Variants of a minibinder against a bacterial nucleotidyltransferase domain protein

The target was a bacterial polymerase beta nucleotidyltransferase domain-containing protein.

Target sequence: MTNEKLIEQNIKVQDLPPEKRVKEEIRKVCARLDADLRGYKIVLFGSRGVGDAGERSDFDVGVLGESPLPLKTFYKMEDLFEEIETLYRIDWVDLNLTSTEFRREAMKKMEVLYG

Starting minibinder sequence: RLFRVRTRADAEAFLRLYLAKAQARAPGAEVALSQLEPNHLMASVRLGEREVQAQARYSPRWKEWRVNLFAGSDLPAPPELEGVLEEAGDEMNQ

Backbone model:
């Protein structure tokens, strides 16, 4: 496989919005932990959740469920998010533990990434 | 809410500020600061059977400490402590 063939398969990589690439990588992490995430939703919120983000905005990613995500699973996902090759921080938050006001604002405009 | 600081000293200061504000909101609360691992600090606040924790963990990739809340018991977090981490975070940025 020559570099030219790889470039042609990936010619649209630089045409892909960075947001779309990062969201796909987040979904892959969630899929690897499907059993642990049963009953939870993983959401993109904040400026990216409403489609109003600047190109350099961080990704605000949260988990919603009937109870807080188990601590071990939370940190395992944080570690996996750290491995994603990107220039953007992924701010990983358990929304079930945030203030009522913060959670209400986040929930006004969010995108479900998994679950 | 997620908060970030650059140094271990700032992470510890953040957690101590969180505990001070939590005690102000809930004077009967029992508080503790402990090290779970060299790169992992925990501030616990207990009010009766309810416990909430602010934990600071170091990210080698971003060279920063990240502060999050966690439940320390099966009961809901004390309502008196709602927003305390956010208040501490706002003060740390001043």
């Amino acid at each position: 496989m020559t570099n030219e063939k790889l470039i042609e398969q990936n010619i649209k990589v630089q045409d892909l919005p960075p947001e779309k690439r990062v969201k796909e990588e987040i979904r892959k992490v969630c899929a690897r932990l499907d059993a642990d995430l049963r009953g939870y939703k993983i959401v993109l919120f904040g400026s990216r959740g409403v489609g109003d983000a600047g190109e350099r905005s961080d990704f605000d990613v949260g988990v919603l469920g009937e109870s807080p995500l188990p601590l071990k699973t939370f940190y395992k996902m944080e570690d996996l998010f750290e491995e994603i090759e990107t220039l953007y921080r992924i701010d990983w938050v358990d929304l079930n533990l945030t203030s009522t006001e913060f959670r209400r604002e986040a929930m006004k405009k969010m995108e479900v990434l998994y679950g | 809410r997620l908060f970030r600081v650059r140094t271990r000293a700032d992470a510890e200061a953040f957690l101590r500020l969180y505990l001070a504000k939590a005690q102000a909101r809930a004077p009967g609360a029992e508080v503790a600061l402990s090290q779970l691992e060299p790169n992992h600090l925990m501030a616990s606040v207990r009010l009766g059977e309810r416990e909430v924790q602010a934990q600071a963990r170091y990210s080698p990739r971003w060279k920063e400490w990240r502060v999050n809340l966690f439940a320390g018991s099966d009961l809901p977090a004390p309502p008196e402590l709602e927003g305390v981490l956010e208040e501490a975070g706002d003060e740390m940025n001043q």

All structures, and every judgment of whether a change strengthened, weakened or preserved binding, were computed rather than measured.

The first trial made the replacement E64Q on the binder's fifth strand, where the glutamate formed a salt bridge with target R89. It was expected to lower affinity sharply, and the starting design remained the parent sequence. The variant could not be placed reliably on the target. Glutamine has nearly the shape of glutamate, so the missing negative charge was the likely cause.

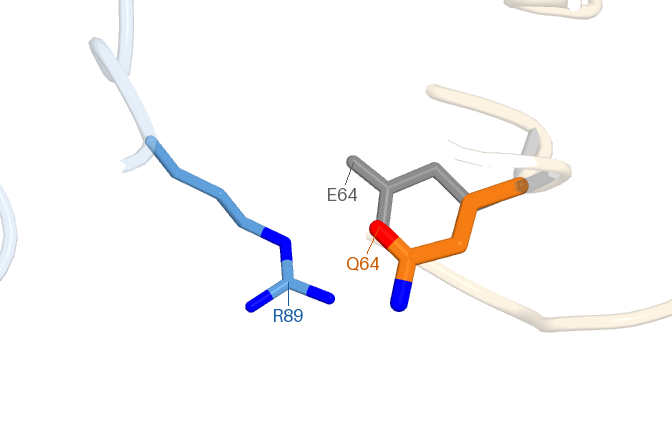
E64Q laid onto the parent's pose, with the old side chain in gray, the new one in orange and target R89 in blue. Each close-up shows one of several predicted models, with close polar atoms joined by dashes; the text goes by what most predictions agree on, which may be fewer bonds.

Next came W62N, in a binder loop where the tryptophan lay against target L87, Y88 and R89. The computed verdict was a large loss. The asparagine hydrogen-bonded to target E82 instead, while binder R66 reached the backbone of target I90 and binder L69 met target L97. Apparently these did not make up for the broad packing surface of the indole ring.

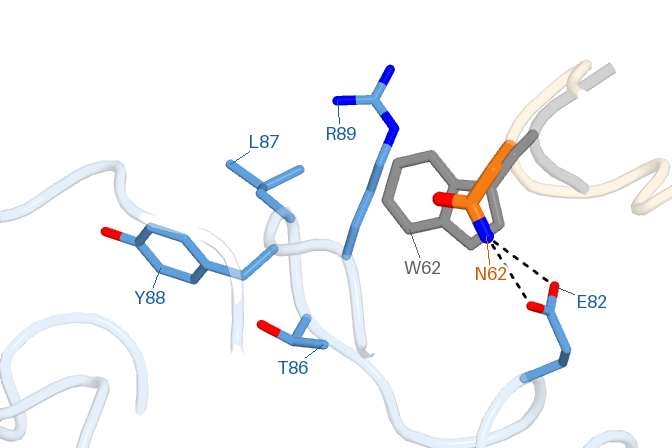
W62N with target E82 and the loop from T86 to R89.

R57V and R61V were tried together. Binder R57, on the fourth strand, rested on target Y75 and formed salt bridges with E78 and D79, while the loop residue R61 hydrogen-bonded to the target backbone at E82, I84 and T86. Modelled binding dropped steeply, and no trustworthy pose emerged. Valine side chains offer neither charge nor hydrogen bonds, which plausibly mattered, though the loss could not be divided between the positions.

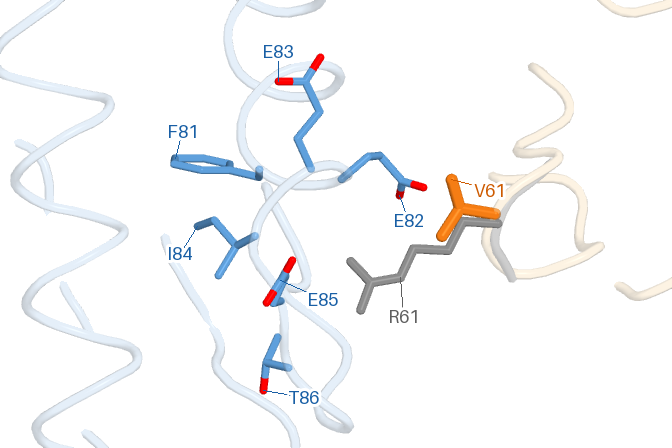
R61V laid onto the parent's pose, beside target residues F81 to T86.

E82D shortened the binder's own E82, a loop residue that touched target S99 and hydrogen-bonded to the backbone of T100. In the prediction it seemed to help binding, and the variant became the parent sequence. The aspartate kept those contacts and added a hydrogen bond to the T100 side chain, and binder L69 came against target L97. A carboxylate held closer to the backbone probably fitted this edge of the site better.

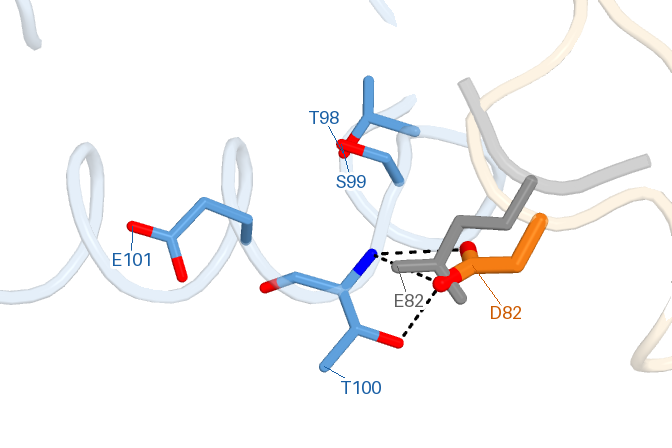
Binder E82D with target T98, S99, T100 and E101.

The following trial combined R57N, at the arginine that engaged target Y75, E78 and D79, with D82T, at the new aspartate beside target S99 and T100. The change was predicted to hurt binding badly and was dropped. N57 made no lasting contact, and T82 stayed against S99 without bonding to T100. Binder N68 traded its packing on target F74 for a hydrogen bond to the backbone of W92. Either replacement could have done the damage, since each gave up polar contacts.

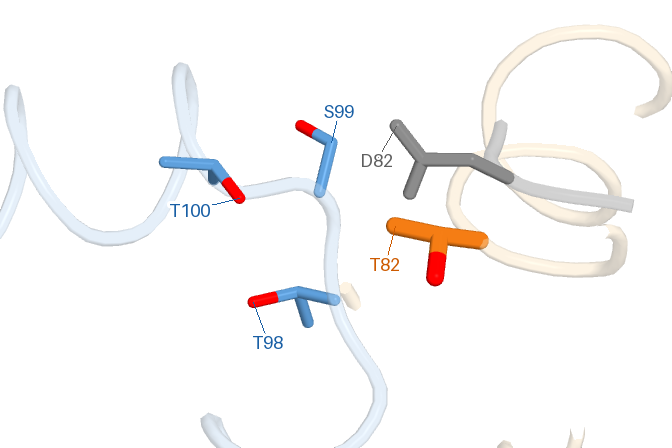
D82T with target T98, S99 and T100.

E86D lay in the binder's second helix, where the glutamate leaned on target S99 and hydrogen-bonded to its backbone. It was expected to raise affinity, and it joined E82D in the parent sequence. The aspartate bonded to the serine side chain instead, which suggested that its shorter reach was a good match for the hydroxyl.

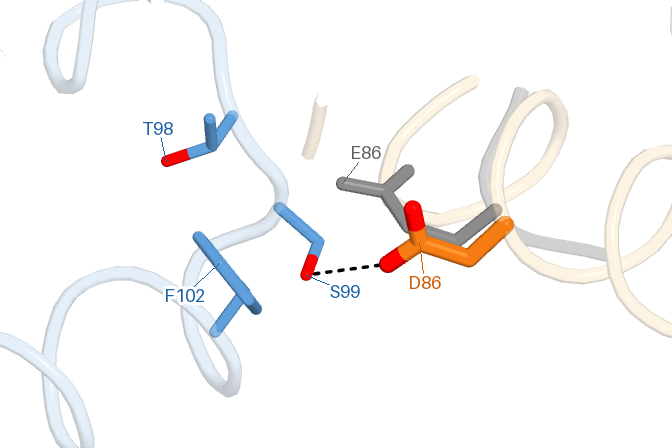
E86D with target T98, S99 and F102.

R57A and R61M replaced the binder arginines that paired with target E78 and D79 and bonded to the target backbone around I84. The predicted result was a heavy loss, with no dependable placement of the binder. Methionine retains much of arginine's length but cannot donate hydrogen bonds from its side chain, and alanine has neither reach nor charge. Again, the individual effects could not be separated.

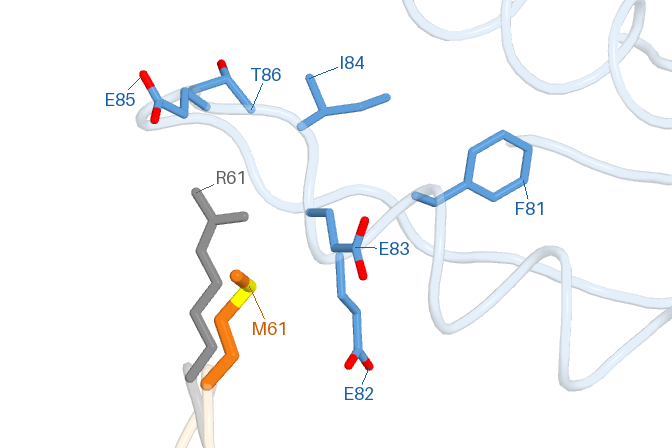
R61M with target residues F81 to T86.

R57L then changed only the binder arginine that lay across target Y75 and paired with E78 and D79. Binding fell sharply in the model, and the pose was uncertain. Leucine could in principle still pack against a tyrosine, so a hydrophobic side chain did not appear to be enough. This acidic face of the target helix probably called for the positive charge as well.

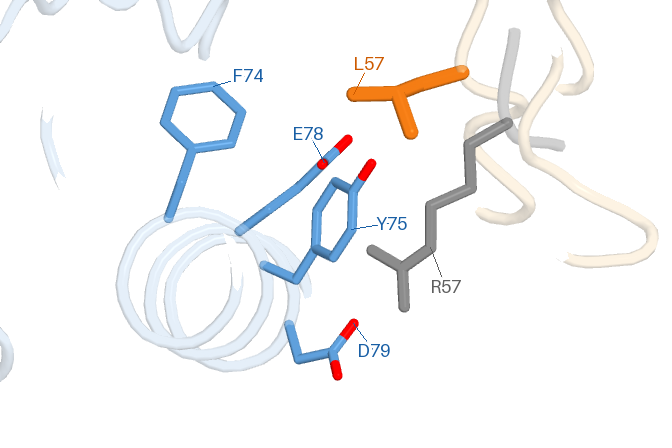
R57L with target F74, Y75, E78 and D79.

R57E reversed the charge facing target E78 and D79, and came with L69K, at a fifth-strand leucine that only grazed target L97. The pair looked very damaging to predicted binding. There was no reliable complex to inspect, but repulsion between the new glutamate and the target's acids would be a reasonable explanation. The lysine's share remained unknown.

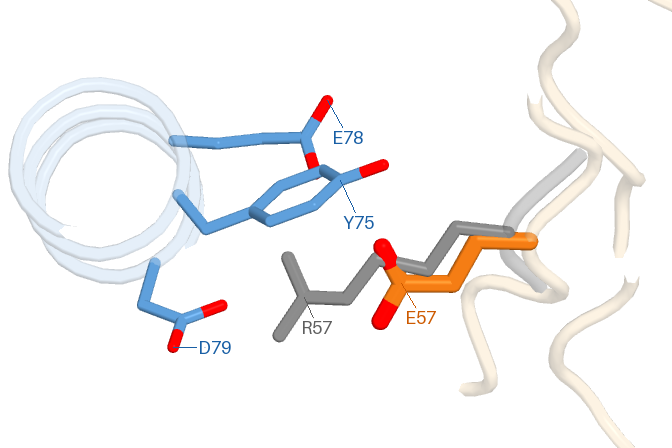
R57E laid onto the parent's pose, with target Y75, E78 and D79.

Another trial joined H40E with D86L. Binder H40, on the third strand, packed against target Y75 and hydrogen-bonded to it, while binder D86 bonded to target S99. The change was computed to weaken binding greatly. E40 merely brushed the tyrosine, and L86 had no stable partner. Binder Q55 gained packing on target L71, but binder W62 left target L87 and binder R66 came near the like charge of target R89. Loosening at Y75, at S99 or at both may have been responsible.

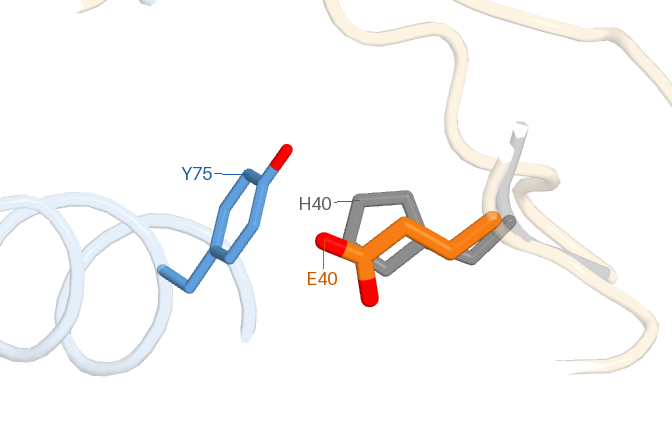
H40E with target Y75.

R4Y and H40Y introduced tyrosines at the binder histidine beside target Y75 and at first-strand R4, which formed salt bridges with target D58 and D91 while lying against the similarly charged R89. They were expected to reduce affinity substantially. Y40 preserved the histidine's contacts, and Y4 packed on R89 and D91 and hydrogen-bonded to the latter. Binder R66 gained target E78, whereas R57 lost target D79 and W62 lost target L87. The vanished R4 salt bridges were a plausible cause, although neither replacement was tested alone.

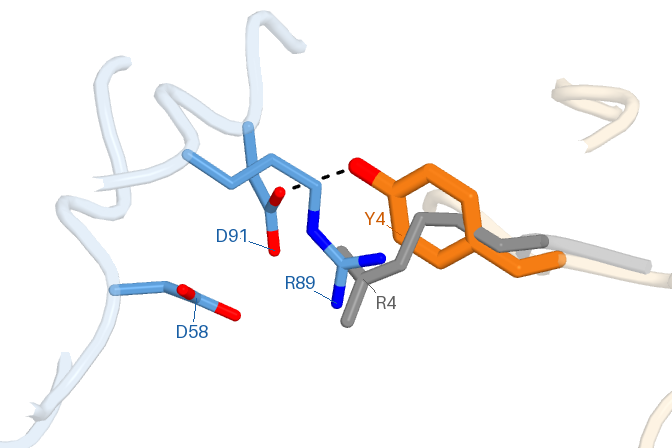
R4Y with target D58, R89 and D91.

Q55L and R57Q sat side by side on the binder's fourth strand, where Q55 hydrogen-bonded to target Y75 and R57 engaged Y75, E78 and D79. The modelled verdict was a large loss. L55 packed against the tyrosine and Q57 hydrogen-bonded to E78. Binder N68 found the backbone of target W92, but binder H40 let go of Y75 and binder S59 lost its hydrogen bond to target E82. A neutral hydrogen bond at position 57 seemed a poor substitute for salt bridges, though the leucine may have contributed.

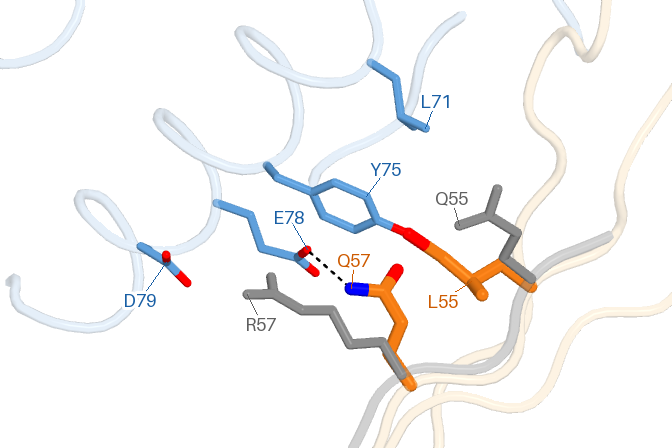
R57Q and Q55L with target L71, Y75, E78 and D79.

E80D shortened a binder loop residue that had no persistent contact with the target. Predicted binding held about steady, and the parent sequence kept E80. The aspartate likewise found no partner, which probably explained the indifference. A salt bridge appeared between binder R66 and target E78, without evident benefit.

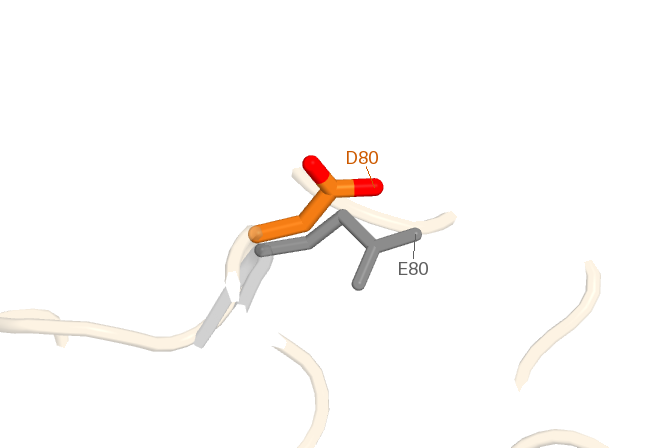
E80D, with no target residue near enough to be drawn.

R57H, facing target Y75, E78 and D79, was combined with R66F, at a fifth-strand arginine that formed a salt bridge with target E82. By computation this seemed to hurt binding severely, and the binder had no well-defined position. Histidine is shorter than arginine and mostly uncharged, and phenylalanine is nonpolar, so together they presumably left the acidic helix short of positive partners.

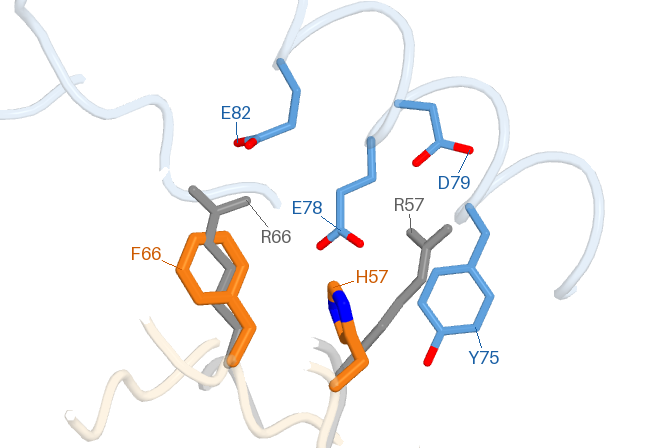
R57H and R66F laid onto the parent's pose, with target Y75, E78, D79 and E82.

W62V put a small hydrophobic residue in place of the binder tryptophan that covered target L87, Y88 and R89. The change was predicted to be very harmful to binding. The valine made no sustained contact, the binder shifted, and its R61 lost the hydrogen bond to the backbone of target I84. Taken with W62N, this suggested that the site needed a large, flat side chain, whatever the polarity of the smaller substitute.

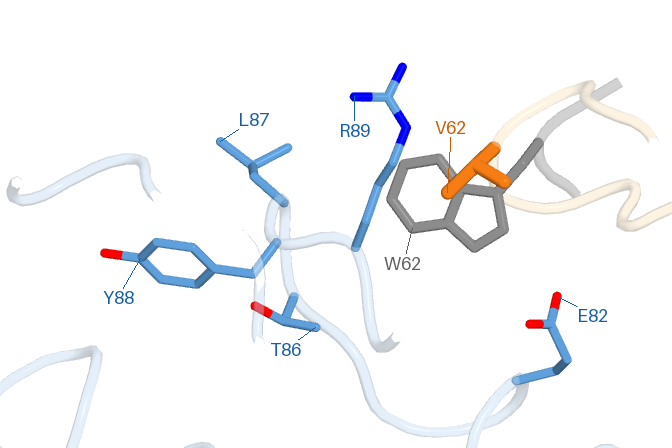
W62V with target E82 and residues T86 to R89.

D82T was then made alone, at the binder aspartate that touched target S99 and bonded to the backbone and side chain of T100. It was expected to lower affinity markedly. The threonine retained only the packing on S99, and binder D86 also lost its hydrogen bond to that serine. A hydroxyl apparently could not stand in for the carboxylate.

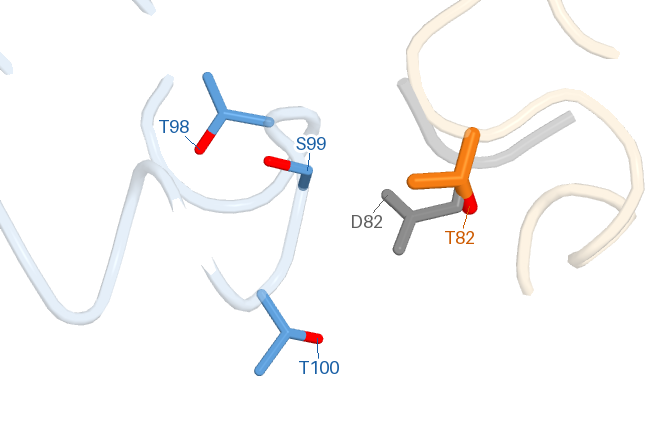
D82T beside target T98, S99 and T100.

D82E returned the same binder position, next to target S99 and T100, to glutamate, now with D86 present. The computed verdict was a loss, though a milder one than with threonine. The glutamate made the same kinds of contact as the aspartate, even the bond to the T100 side chain, so that bond alone could not explain the preference for aspartate. Binder D86 did lose its bond to target S99, hinting that the longer side chain disturbed the local fit.

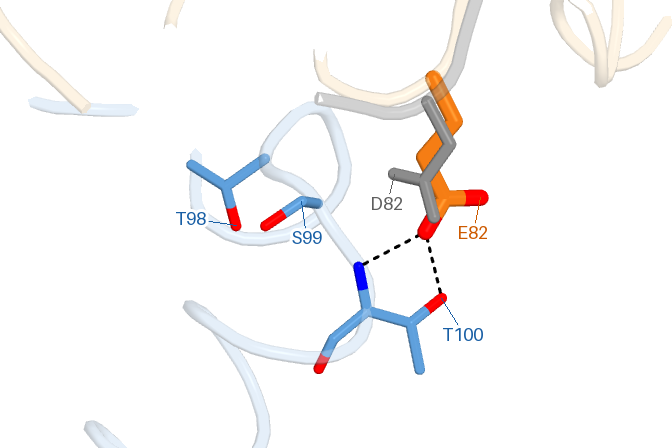
Binder D82E with target T98, S99 and T100.

Q55R was tried with A71L. Binder Q55 hydrogen-bonded to target Y75, and A71, on the fifth strand, scarcely reached target P68 and L97. Modelled binding rose, and both replacements entered the parent sequence. R55 gave up the tyrosine bond and lay against target L71, while the new leucine packed on P68 and L97. Better nonpolar packing was the likely reason, but neither replacement could be credited alone. Binder R66 also paired with target E78, as it had with no gain in the E80D trial.

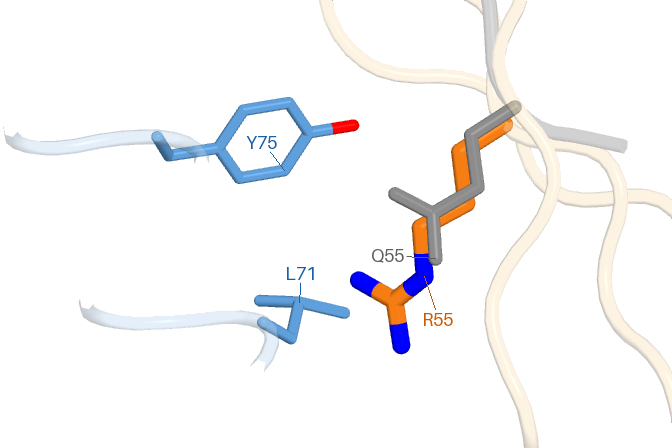
Q55R with target L71 and Y75.

R61K altered the binder loop arginine that hydrogen-bonded to the target backbone at E82, I84 and T86. The change was predicted to be roughly neutral for binding, and the parent sequence kept arginine. The lysine held the bonds to E82 and I84 and packed against E82, but did not bond to T86. A long, positive hydrogen-bond donor of either kind seemed to satisfy the backbone carbonyls at the end of this target helix.

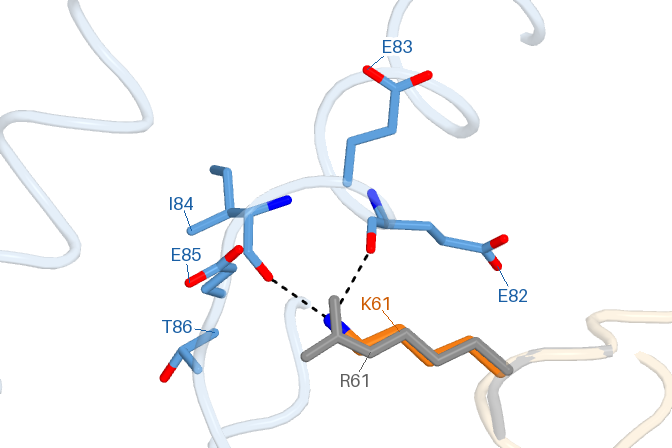
R61K with target residues E82 to T86.

The best design overall carried Q55R, A71L, E82D and E86D. It ranked far above the start in predicted binding, and its interface was modelled with confidence.

Final sequence: RLFRVRTRADAEAFLRLYLAKAQARAPGAEVALSQLEPNHLMASVRLGEREVQARARYSPRWKEWRVNLFLGSDLPAPPELDGVLDEAGDEMNQ

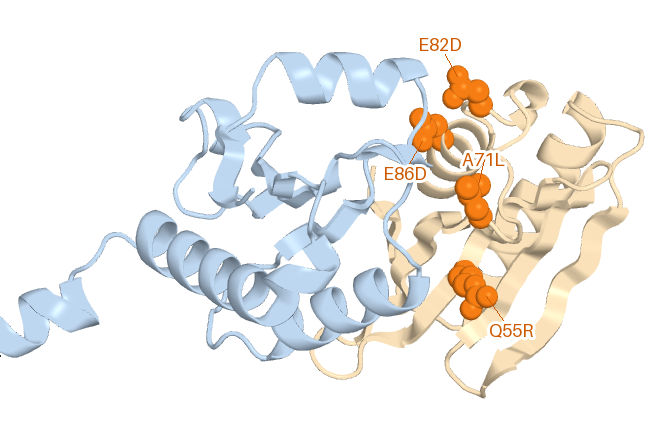
The whole final complex, with the target in pale blue, the binder in pale orange and the side chains that differ from the start as orange spheres.

Taken together, the predictions favored a binder that met the target's acidic helix with long, positive side chains: R57 against target E78 and D79, R66 against target E78 and E82, and arginine or lysine at position 61 for the backbone where that helix ended. Every variant lacking R57 fared far worse, although only leucine was tested alone. At the adjoining target loop, they favored the large ring of binder W62 on Y88 and R89, and the negative charge of binder E64 opposite R89. Binder R4 paired with target D58 and D91, but the evidence for its importance came only from a double replacement.

Near target S99 and T100, the predictions preferred short acids, with aspartate ahead of glutamate at binder positions 82 and 86. Over target P68, L71 and L97, they favored the fuller packing of binder R55 and L71 as a pair, alongside the retained contacts of binder F70 with target L71, F74 and Y75 and of binder H40 with Y75. The changes to avoid in the binder, by these predictions, were removing the positive charges that faced the acidic helix, neutralizing E64 or D82, and shrinking W62.